# Nanobody design against a Hyphomicrobiales transcriptional regulatory protein

The target was a transcriptional regulatory protein from Hyphomicrobiales.

Target sequence: MKRLEENGAIEKYVAVLNHANLGYNNIAFVEITLDKHDDKVLDRFGTALSRIPEVMEAYLVTGDYDYLIKVVVRDTDHYERFLRQSLYRIPGIRQSRTTFGLRTLKRQISIDPSKAGPP

Starting nanobody (VHH), numbered sequentially along the chain: EVQLVESGGGLVQTGGSLRLSCTASGSISDFLSLGWYRQVPGTQYELVAGIMDDGDTFYEDSVKGRFTISRDNAKNTLYLQMNSLKPEDTGMYYCAGINYPTEEKSWGQGTQVTVSS

This is the structural model for those sequences.
């Protein structure tokens, strides 16, 4: 721990919360396609996504859609409010597709440092 | 199936005004997002203006200050007031909304706007 900290390999310390215990029982994965794909539109959309509290992870991706996001919400009513009051307040969405996670099978936040080789 | 029907297009001289209307067969408050798009034949659709549930608006830069989007939930109608029209505003104008729970866009059939020089 101390050697990794001195090297800057440890970025920060965070608590890993039990979201279900806090009443956040739903994980949703949302695929988002935009109307336009120029750099300014993509940058503006990404910045807006990063400000939404329900969005835990957001990625600009390759393939048939533009963004993949992971969303954590309390229930389906909260999910609908997220769509109406947060996601779809950002202009330029052509469509989205939501897939709900049924069960978390693995959640690993950091790689195992004992398996990290020299560069 | 919620249908969107546009009206109010037509021929107008440069500098003129038109008001587009879009009436939904269901409640416009059921859409996640509402807006106006336009297309010049042979080009992609472009978002012209959008309006959110809380009344916040968005405008494409080329129409800002000239166009005003609004809605009337009691009349189930979305509007686009277009002022100071230019020939480059010519195109087919579509009302569109994002459906819930499908999260897919529904389109009207469009109304033609033609601005003569």
């Amino acid at each position: 721990m101390k050697r990794l900290e001195e090297n800057g390999a440890i970025e920060k310390y965070v608590a890993v919360l039990n979201h279900a215990n806090l009443g956040y029982n739903n994980i949703a994965f949302v695929e988002i396609t935009l109307d336009k794909h120029d750099d300014k539109v993509l940058d503006r959309f990404g910045t807006a996504l990063s400000r939404i509290p329900e969005v835990m992870e957001a990625y600009l991706v390759t393939g048939d859609y533009d963004y993949l996001i992971k969303v954590v919400v309390r229930d389906t009513d909260h999910y609908e409010r997220f769509l109406r009051q947060s996601l779809y307040r950002i202009p330029g969405i052509r469509q989205s597709r939501t897939t709900f996670g049924l069960r978390t099978l693995k959640r690993q936040i950091s790689i195992d440092p004992s398996k990290a080789g020299p560069p | 199936e919620v249908q969107l029907v546009e009206s109010g297009g037509g021929l107008v001289q440069t500098g003129g005004s038109l008001r587009l209307s879009c009436t939904a067969s269901g409640s416009i408050s059921d859409f996640l997002s509402l807006g106006w798009y336009r297309q010049v034949p042979g080009t992609q659709y472009e978002l012209v203006a959008g309006i959110m549930d809380d009344g916040d608006t968005f405008y494409e830069d080329s129409v800002k200050g000239r166009f005003t989007i609004s809605r009337d939930n009691a009349k189930n109608t979305l509007y686009l007031q277009m002022n100071s029209l230019k020939p480059e505003d010519t195109g087919m104008y579509y009302c569109a909304g994002i459906n819930y729970p499908t999260e897919e866009k529904s389109w009207g059939q469009g109304t033609q706007v033609t601005v003569s020089s």

All structures and binding effects described here were predicted by computation, not measured in a laboratory.

## The CDR loops around target R84, R89 and S96

The first variant combined D56->P, F58->M and T102->N. In the starting binder, D56 formed a salt bridge with target R89, F58 rested against target P91, and T102 grazed target S96. Taken together, the substitutions appeared to strongly disfavor predicted binding. No reliable complex emerged. Losing an acid beside the arginine, or constraining CDR2 with proline, may have contributed.

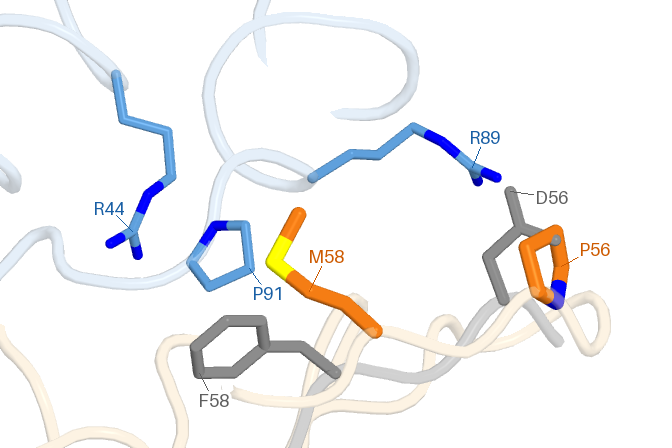
Binder F58->M and D56->P near target R44, R89 and P91, with old side chains gray, new ones orange and target residues blue. Each close-up shows one of several predicted models, with close polar atoms joined by dashes; the discussion ignores those that don't recur across predictions.

F58->D was paired with E103->M. Binder F58 lay against target P91, while E103 in CDR3 hydrogen-bonded to target Y79, S96 and T98, packed against L83 and S96, and paired backbones with S96. Predicted affinity after these substitutions was greatly reduced, and the binding geometry was uncertain. Aspartate offers little surface for covering a proline, and methionine cannot reproduce a carboxylate's hydrogen bonds, so either could have been responsible.

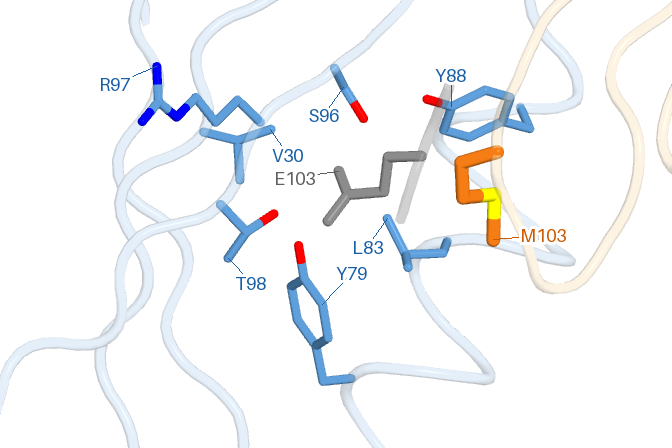
Binder E103->M among target Y79, L83, S96 and T98.

Next came L32->F, S33->H and D54->S. In CDR1, L32 nestled against target L83, R84 and Y88, and S33 also met Y88. In CDR2, D54 formed a salt bridge with target R89. For this binder, the combination was predicted to hinder binding. The new contacts could not be placed reliably, but crowding by the rings and loss of the charge pair were both plausible causes.

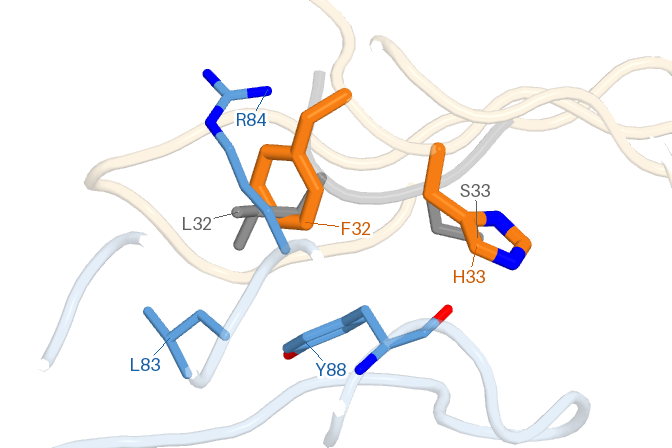
Binder L32->F and S33->H beside target L83, R84 and Y88.

F31->L changed a CDR1 residue that met target R84 through a backbone hydrogen bond. Taken on its own, the substitution appeared to favor predicted binding, and this variant replaced the starting design as the running best. L31 made the same backbone bond, so the contacts did not explain the gain.

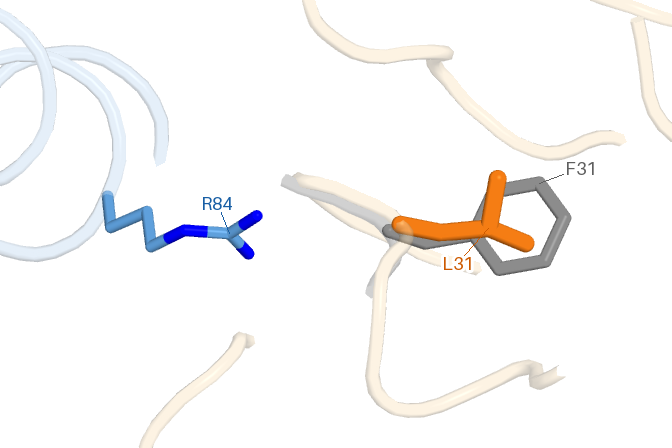
Binder F31->L next to target R84.

With L31 carried forward, S33->T and F58->Y altered the binder residues lying against target Y88 and P91, respectively. Predicted affinity was essentially unchanged, and neither substitution was kept. T33 only brushed the target tyrosine, while Y58 still covered the proline, suggesting that the ring could do the same job with a hydroxyl attached.

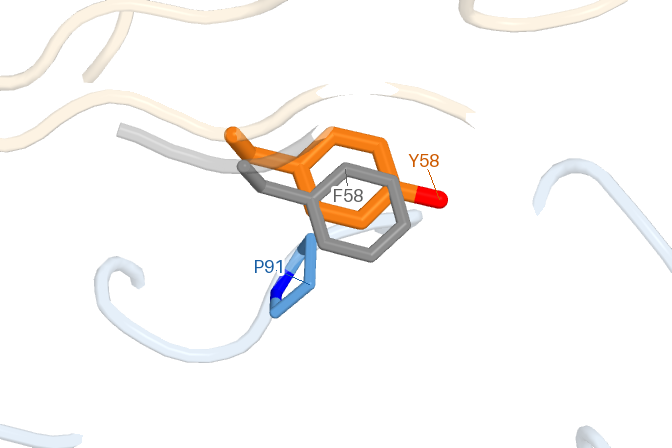
Binder F58->Y next to target P91.

Another variant joined S33->Y, D53->N and D54->N. In the running best, S33 touched target Y88, and D53 and D54 formed salt bridges with target R84 and R89, respectively. For this binder, the set was predicted to hinder binding severely. It gave no dependable bound structure. The amides removed negative charge facing the target's arginines, and tyrosine may have been too large for binder position 33.

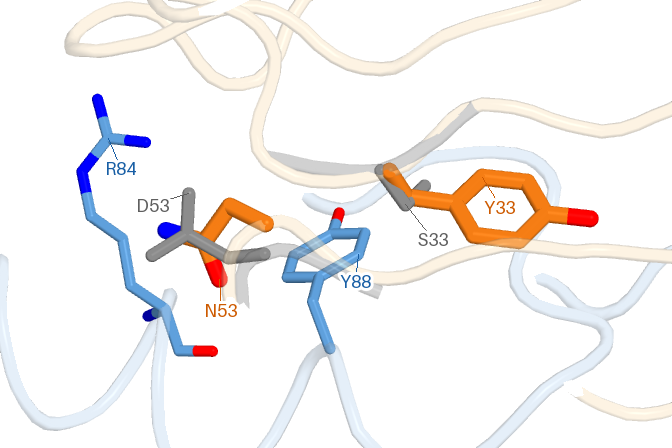
Binder S33->Y and D53->N, laid onto the earlier design's pose, with target R84 and Y88.

D30->W and D56->E replaced binder residues that made a backbone hydrogen bond to target R84 and a salt bridge with target R89, respectively. Taken as a pair, they appeared to disfavor modelled binding heavily. The binder's placement was unresolved. Glutamate preserved the charge at position 56, so its extra length, or the exchange of a small acid for tryptophan at 30, was the likelier problem.

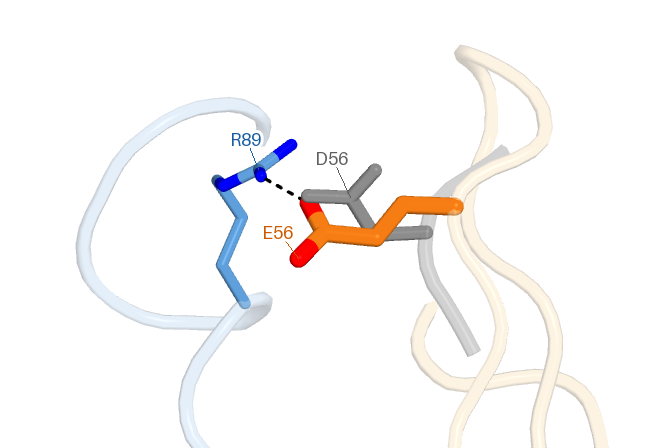
Binder D56->E beside target R89.

## CDR2 and CDR3 along the target's helices and the P91 loop

F58->I came with Y100->N. Binder F58 covered target P91, and Y100 in CDR3 lay against the helical target residues E80 and L83. Computed affinity after the pair fell sharply, with no trustworthy arrangement of the chains. Both substitutions removed an aromatic ring, so lost packing was a reasonable explanation, though the share of each was unknown.

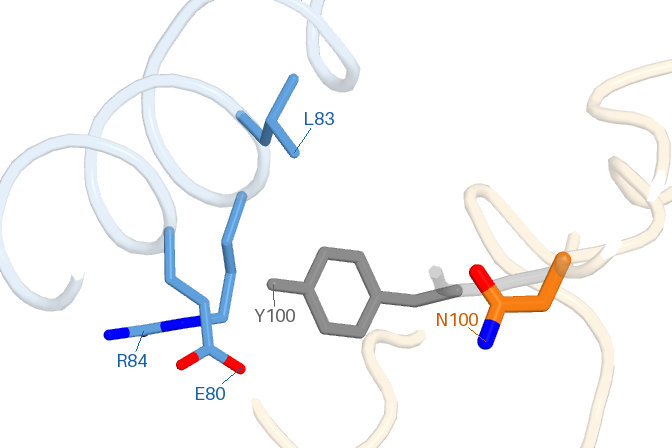
Binder Y100->N near target E80, L83 and R84.

K105->W replaced a CDR3 lysine that formed a salt bridge with target D35, hydrogen-bonded to the backbone of target I93 and leaned on target R94. For this binder, the substitution was predicted to hinder binding greatly. No convincing complex formed in the model. A broad, rigid indole probably could not fit where the slender lysine had run alongside the target.

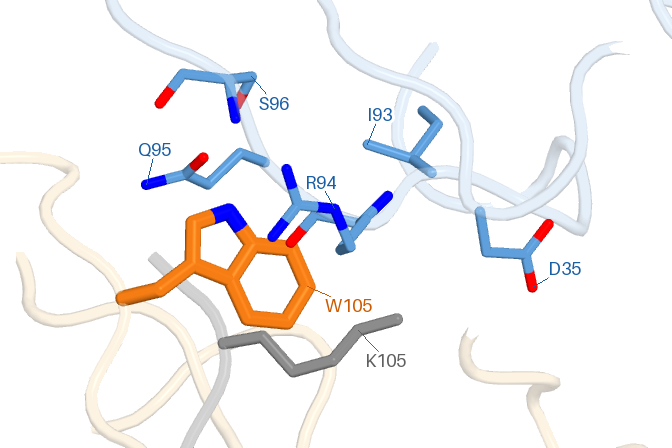
Binder K105->W with target D35, I93 and R94.

S33->T, M52->F and K105->S were then made together. Binder S33 touched target Y88, M52 lay against target R89, and K105 engaged target D35, I93 and R94. Taken together, the substitutions appeared to favor predicted binding, and all three entered the running best.

F52 spanned target R89 and P91, and binder D56 gained packing against R89. T33 only skimmed target Y88, as S105 did target R94 and Q95. A flat ring suits both arginine and proline surfaces, making F52 a plausible source of the gain, although it was not isolated. The lysine's salt bridge was evidently dispensable here, which supported bulk as the trouble with tryptophan.

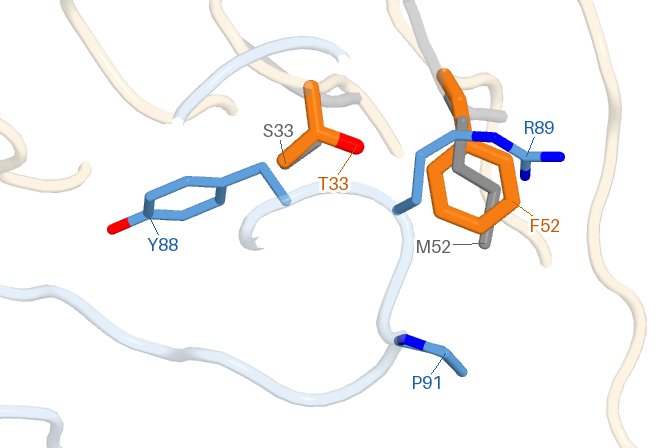
Binder M52->F and S33->T with target Y88, R89 and P91.

On this new background, F58->Y was tried alone at the binder ring facing target P91. Predicted affinity stayed about level, and F58 was retained. Y58 kept the proline contact, and binder W107 reached target R94, but F52 lost its packing with target P91 and D56 its packing with target R89. These shifts may have offset one another.

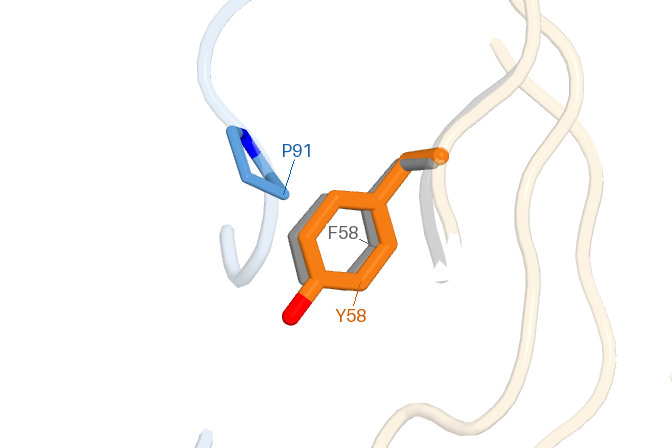
Binder F58->Y facing target P91.

F52->Y, F58->W and I98->M followed. Binder F52 covered target R89 and P91, F58 shared that proline, and I98 met target Y88. For this binder, the trio was expected to hinder binding substantially.

Y52 packed against target R89 and hydrogen-bonded to its backbone, M98 touched target Y88 and I93, and W58 made no lasting contact. Binder Q44, E103 and S105 gained contacts with target K36, Y88 and R94, respectively. Meanwhile, binder D30 lost its backbone bond to target R84, and L32 and Y37 lost packing with target L83 and D35. Neither new ring covered target P91, suggesting that the interface had shifted into a poorer fit despite the added hydrogen bonds.

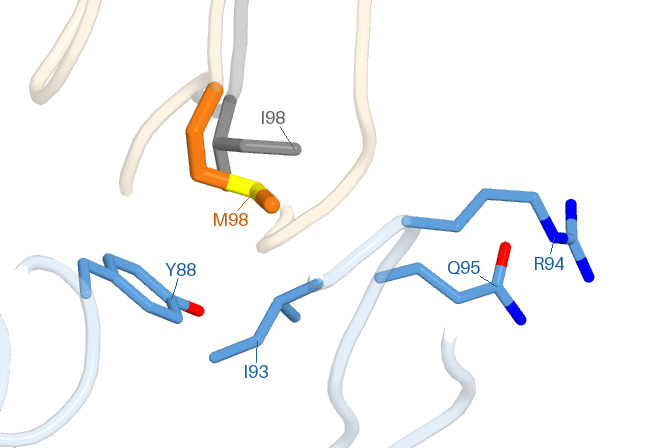
Binder I98->M near target Y88, I93, R94 and Q95.

F58->Y was next combined with E104->K. Binder F58 sat against target P91, and E104 lightly touched target Q95. Taken together, the substitutions appeared binding-neutral in the prediction, and the running best stood. Both new residues kept those contacts, while binder D30 lost its backbone bond to target R84. Position 104 seemed peripheral enough to accept either charge.

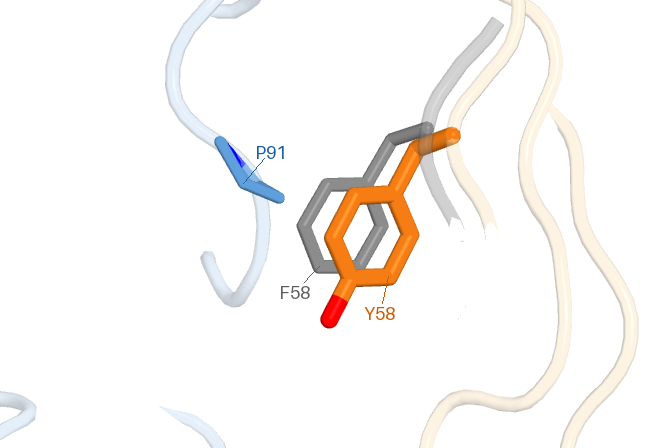
Binder F58->Y alongside target P91.

## The target's S96 strand and the neighboring surface

T33->M, D54->E and E103->N involved all three CDRs. Binder T33 grazed target Y88, D54 packed and formed a salt bridge with target R89, and E103 hydrogen-bonded to target Y79, S96 and T98. Modelled affinity after these substitutions was much reduced, and no credible pose was found. Asparagine, shorter than glutamate and neutral, may have failed to reach those hydroxyls, though the longer side chains at 33 and 54 could also have interfered.

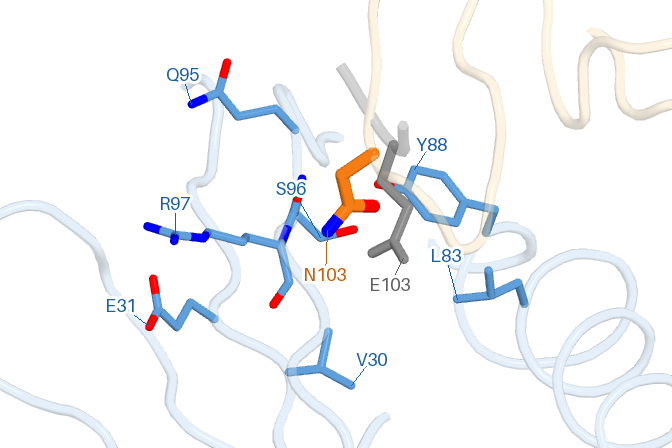
Binder E103->N, laid onto the earlier design's pose, near target L83, Y88 and S96.

The next variant carried D30->M, D56->G and Y100->D. Binder D30 had a backbone bond to target R84, D56 paired with target R89, and Y100 rested on target E80 and L83. For this binder, the changes were predicted to be a major hindrance to binding. The interface could not be defined. Glycine removed a salt-bridging group, and aspartate at 100 probably both sacrificed packing and repelled target E80.

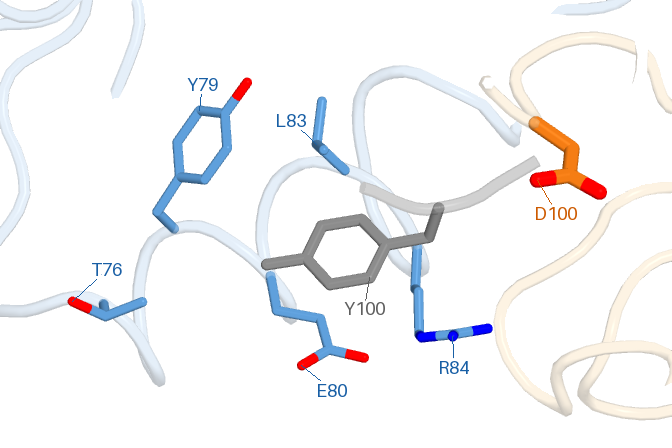
Binder Y100->D, laid onto the earlier design's pose, near target Y79, E80, L83 and R84.

L31->Q accompanied E103->F. Binder L31 made a backbone bond to target R84, while E103 engaged target Y79, L83, S96 and T98. Taken as a pair, the substitutions appeared to strongly disfavor computed binding, leaving the bound geometry in doubt. Phenylalanine would bring bulk to a hydroxyl-lined site without satisfying its hydrogen bonds, although a cost from Q31 could not be excluded.

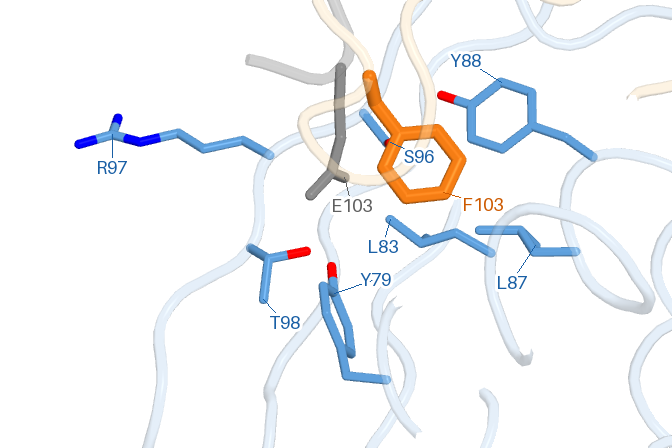
Binder E103->F, laid onto the earlier design's pose, among target Y79, L83, S96 and T98.

F58->N exchanged the binder ring over target P91 for a small amide. Predicted affinity after this substitution was reduced. N58 scarcely reached the proline, binder F52 lost it too, and framework Y37 lost its hydrogen bond and packing with target D35, although binder T33 settled against target Y88. Since tyrosine had been tolerated, a six-membered ring here probably helped seat the surrounding residues.

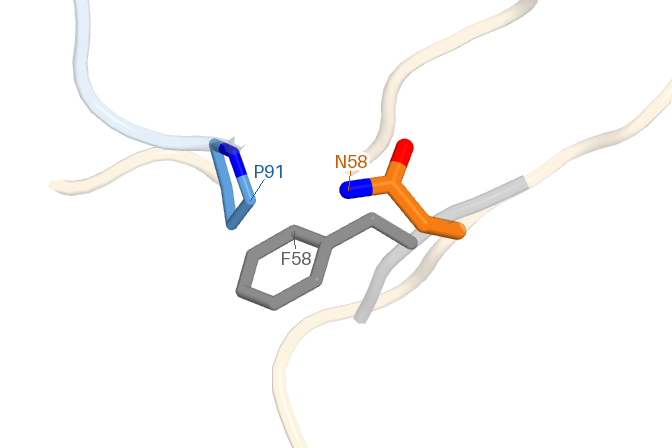
Binder F58->N beside target P91.

L34->M was tried with E104->K. Binder L34 had no persistent target contact, and E104 only brushed target Q95. For this binder, the pair was predicted to help binding, and both were carried into the running best. M34 likewise made no lasting contact and K104 still brushed Q95, leaving the gain unexplained by the interface. E104->K had been neutral alongside F58->Y, so M34 may have acted through the nanobody's internal packing, but neither was tested alone.

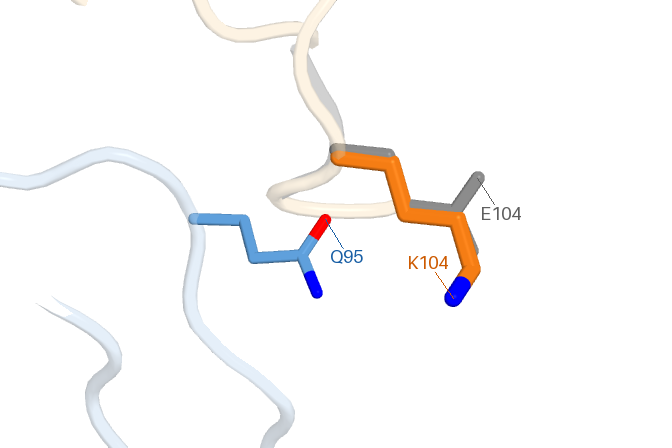
Binder E104->K next to target Q95.

D30->G, T33->S and E103->M were applied to that design. There, binder D30 grazed target R84, T33 lay against target Y88, and E103 held its hydrogen bonds to target Y79, S96 and T98. Taken together, the substitutions appeared to greatly disfavor predicted binding.

M103 kept the packing with target L83 and the backbone pairing with S96, but lost the side-chain hydrogen bonds. G30 gained a backbone bond to target R84 as binder S29 lost its own, and S33 only skimmed target Y88. Binder S105 bonded to the backbone of target R94, while F52 left target P91. Loss of the glutamate's polar network was the likeliest cause, consistent with every variant that replaced it, though each included other substitutions.

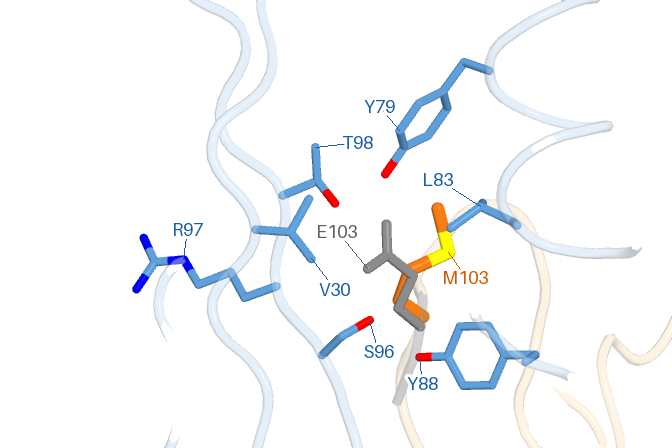
Binder E103->M with target Y79, L83, S96 and T98.

## The whole interface

The overall best design carried F31->L, S33->T, L34->M, M52->F, E104->K and K105->S. It was predicted to bind far better than the starting nanobody, with moderate confidence in the modelled interface.

Final sequence: EVQLVESGGGLVQTGGSLRLSCTASGSISDLLTMGWYRQVPGTQYELVAGIFDDGDTFYEDSVKGRFTISRDNAKNTLYLQMNSLKPEDTGMYYCAGINYPTEKSSWGQGTQVTVSS

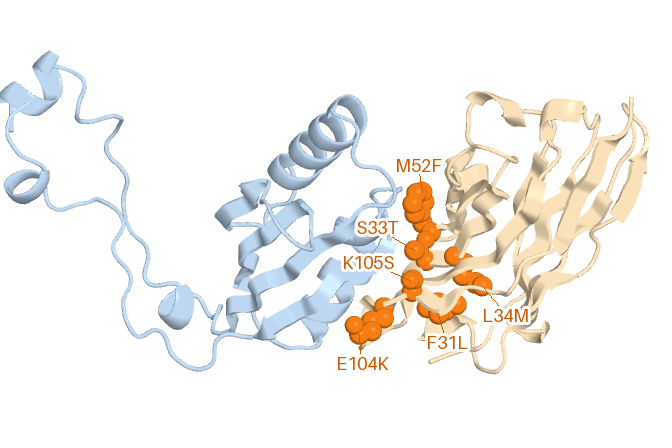
The final complex, with the target pale blue, the binder pale orange and side chains that differ from the start as orange spheres.

The predictions favored a binder with well-placed acids: glutamate at 103 for target Y79, S96 and T98, and aspartates at 53 for target R84 and at 54 and 56 for target R89. Every variant replacing one of these fared worse, even with the charge preserved, although none isolated the effect.

Around those acids, the predictions favored close packing. On the target's helical surface, binder L32 met L83, R84 and Y88, binder I98 met Y88, and binder Y100 covered E80 and L83. Phenylalanine at 52 and phenylalanine or tyrosine at 58 suited the patch formed by target R89 and P91. Backbone bonds from binder S29 and L31 to target R84, and framework Y37 against target D35, completed the interface.

The predictions also favored keeping binder position 33 small, as serine or threonine, and accepted serine at 105 and either charge at 104. The clearest things to avoid were tryptophan at 105 and asparagine at 58, each unfavorable alone. Combined substitutions also argued against bulky residues at 33, small polar residues at 100, and anything at 103 that gave up the glutamate's hydrogen bonds.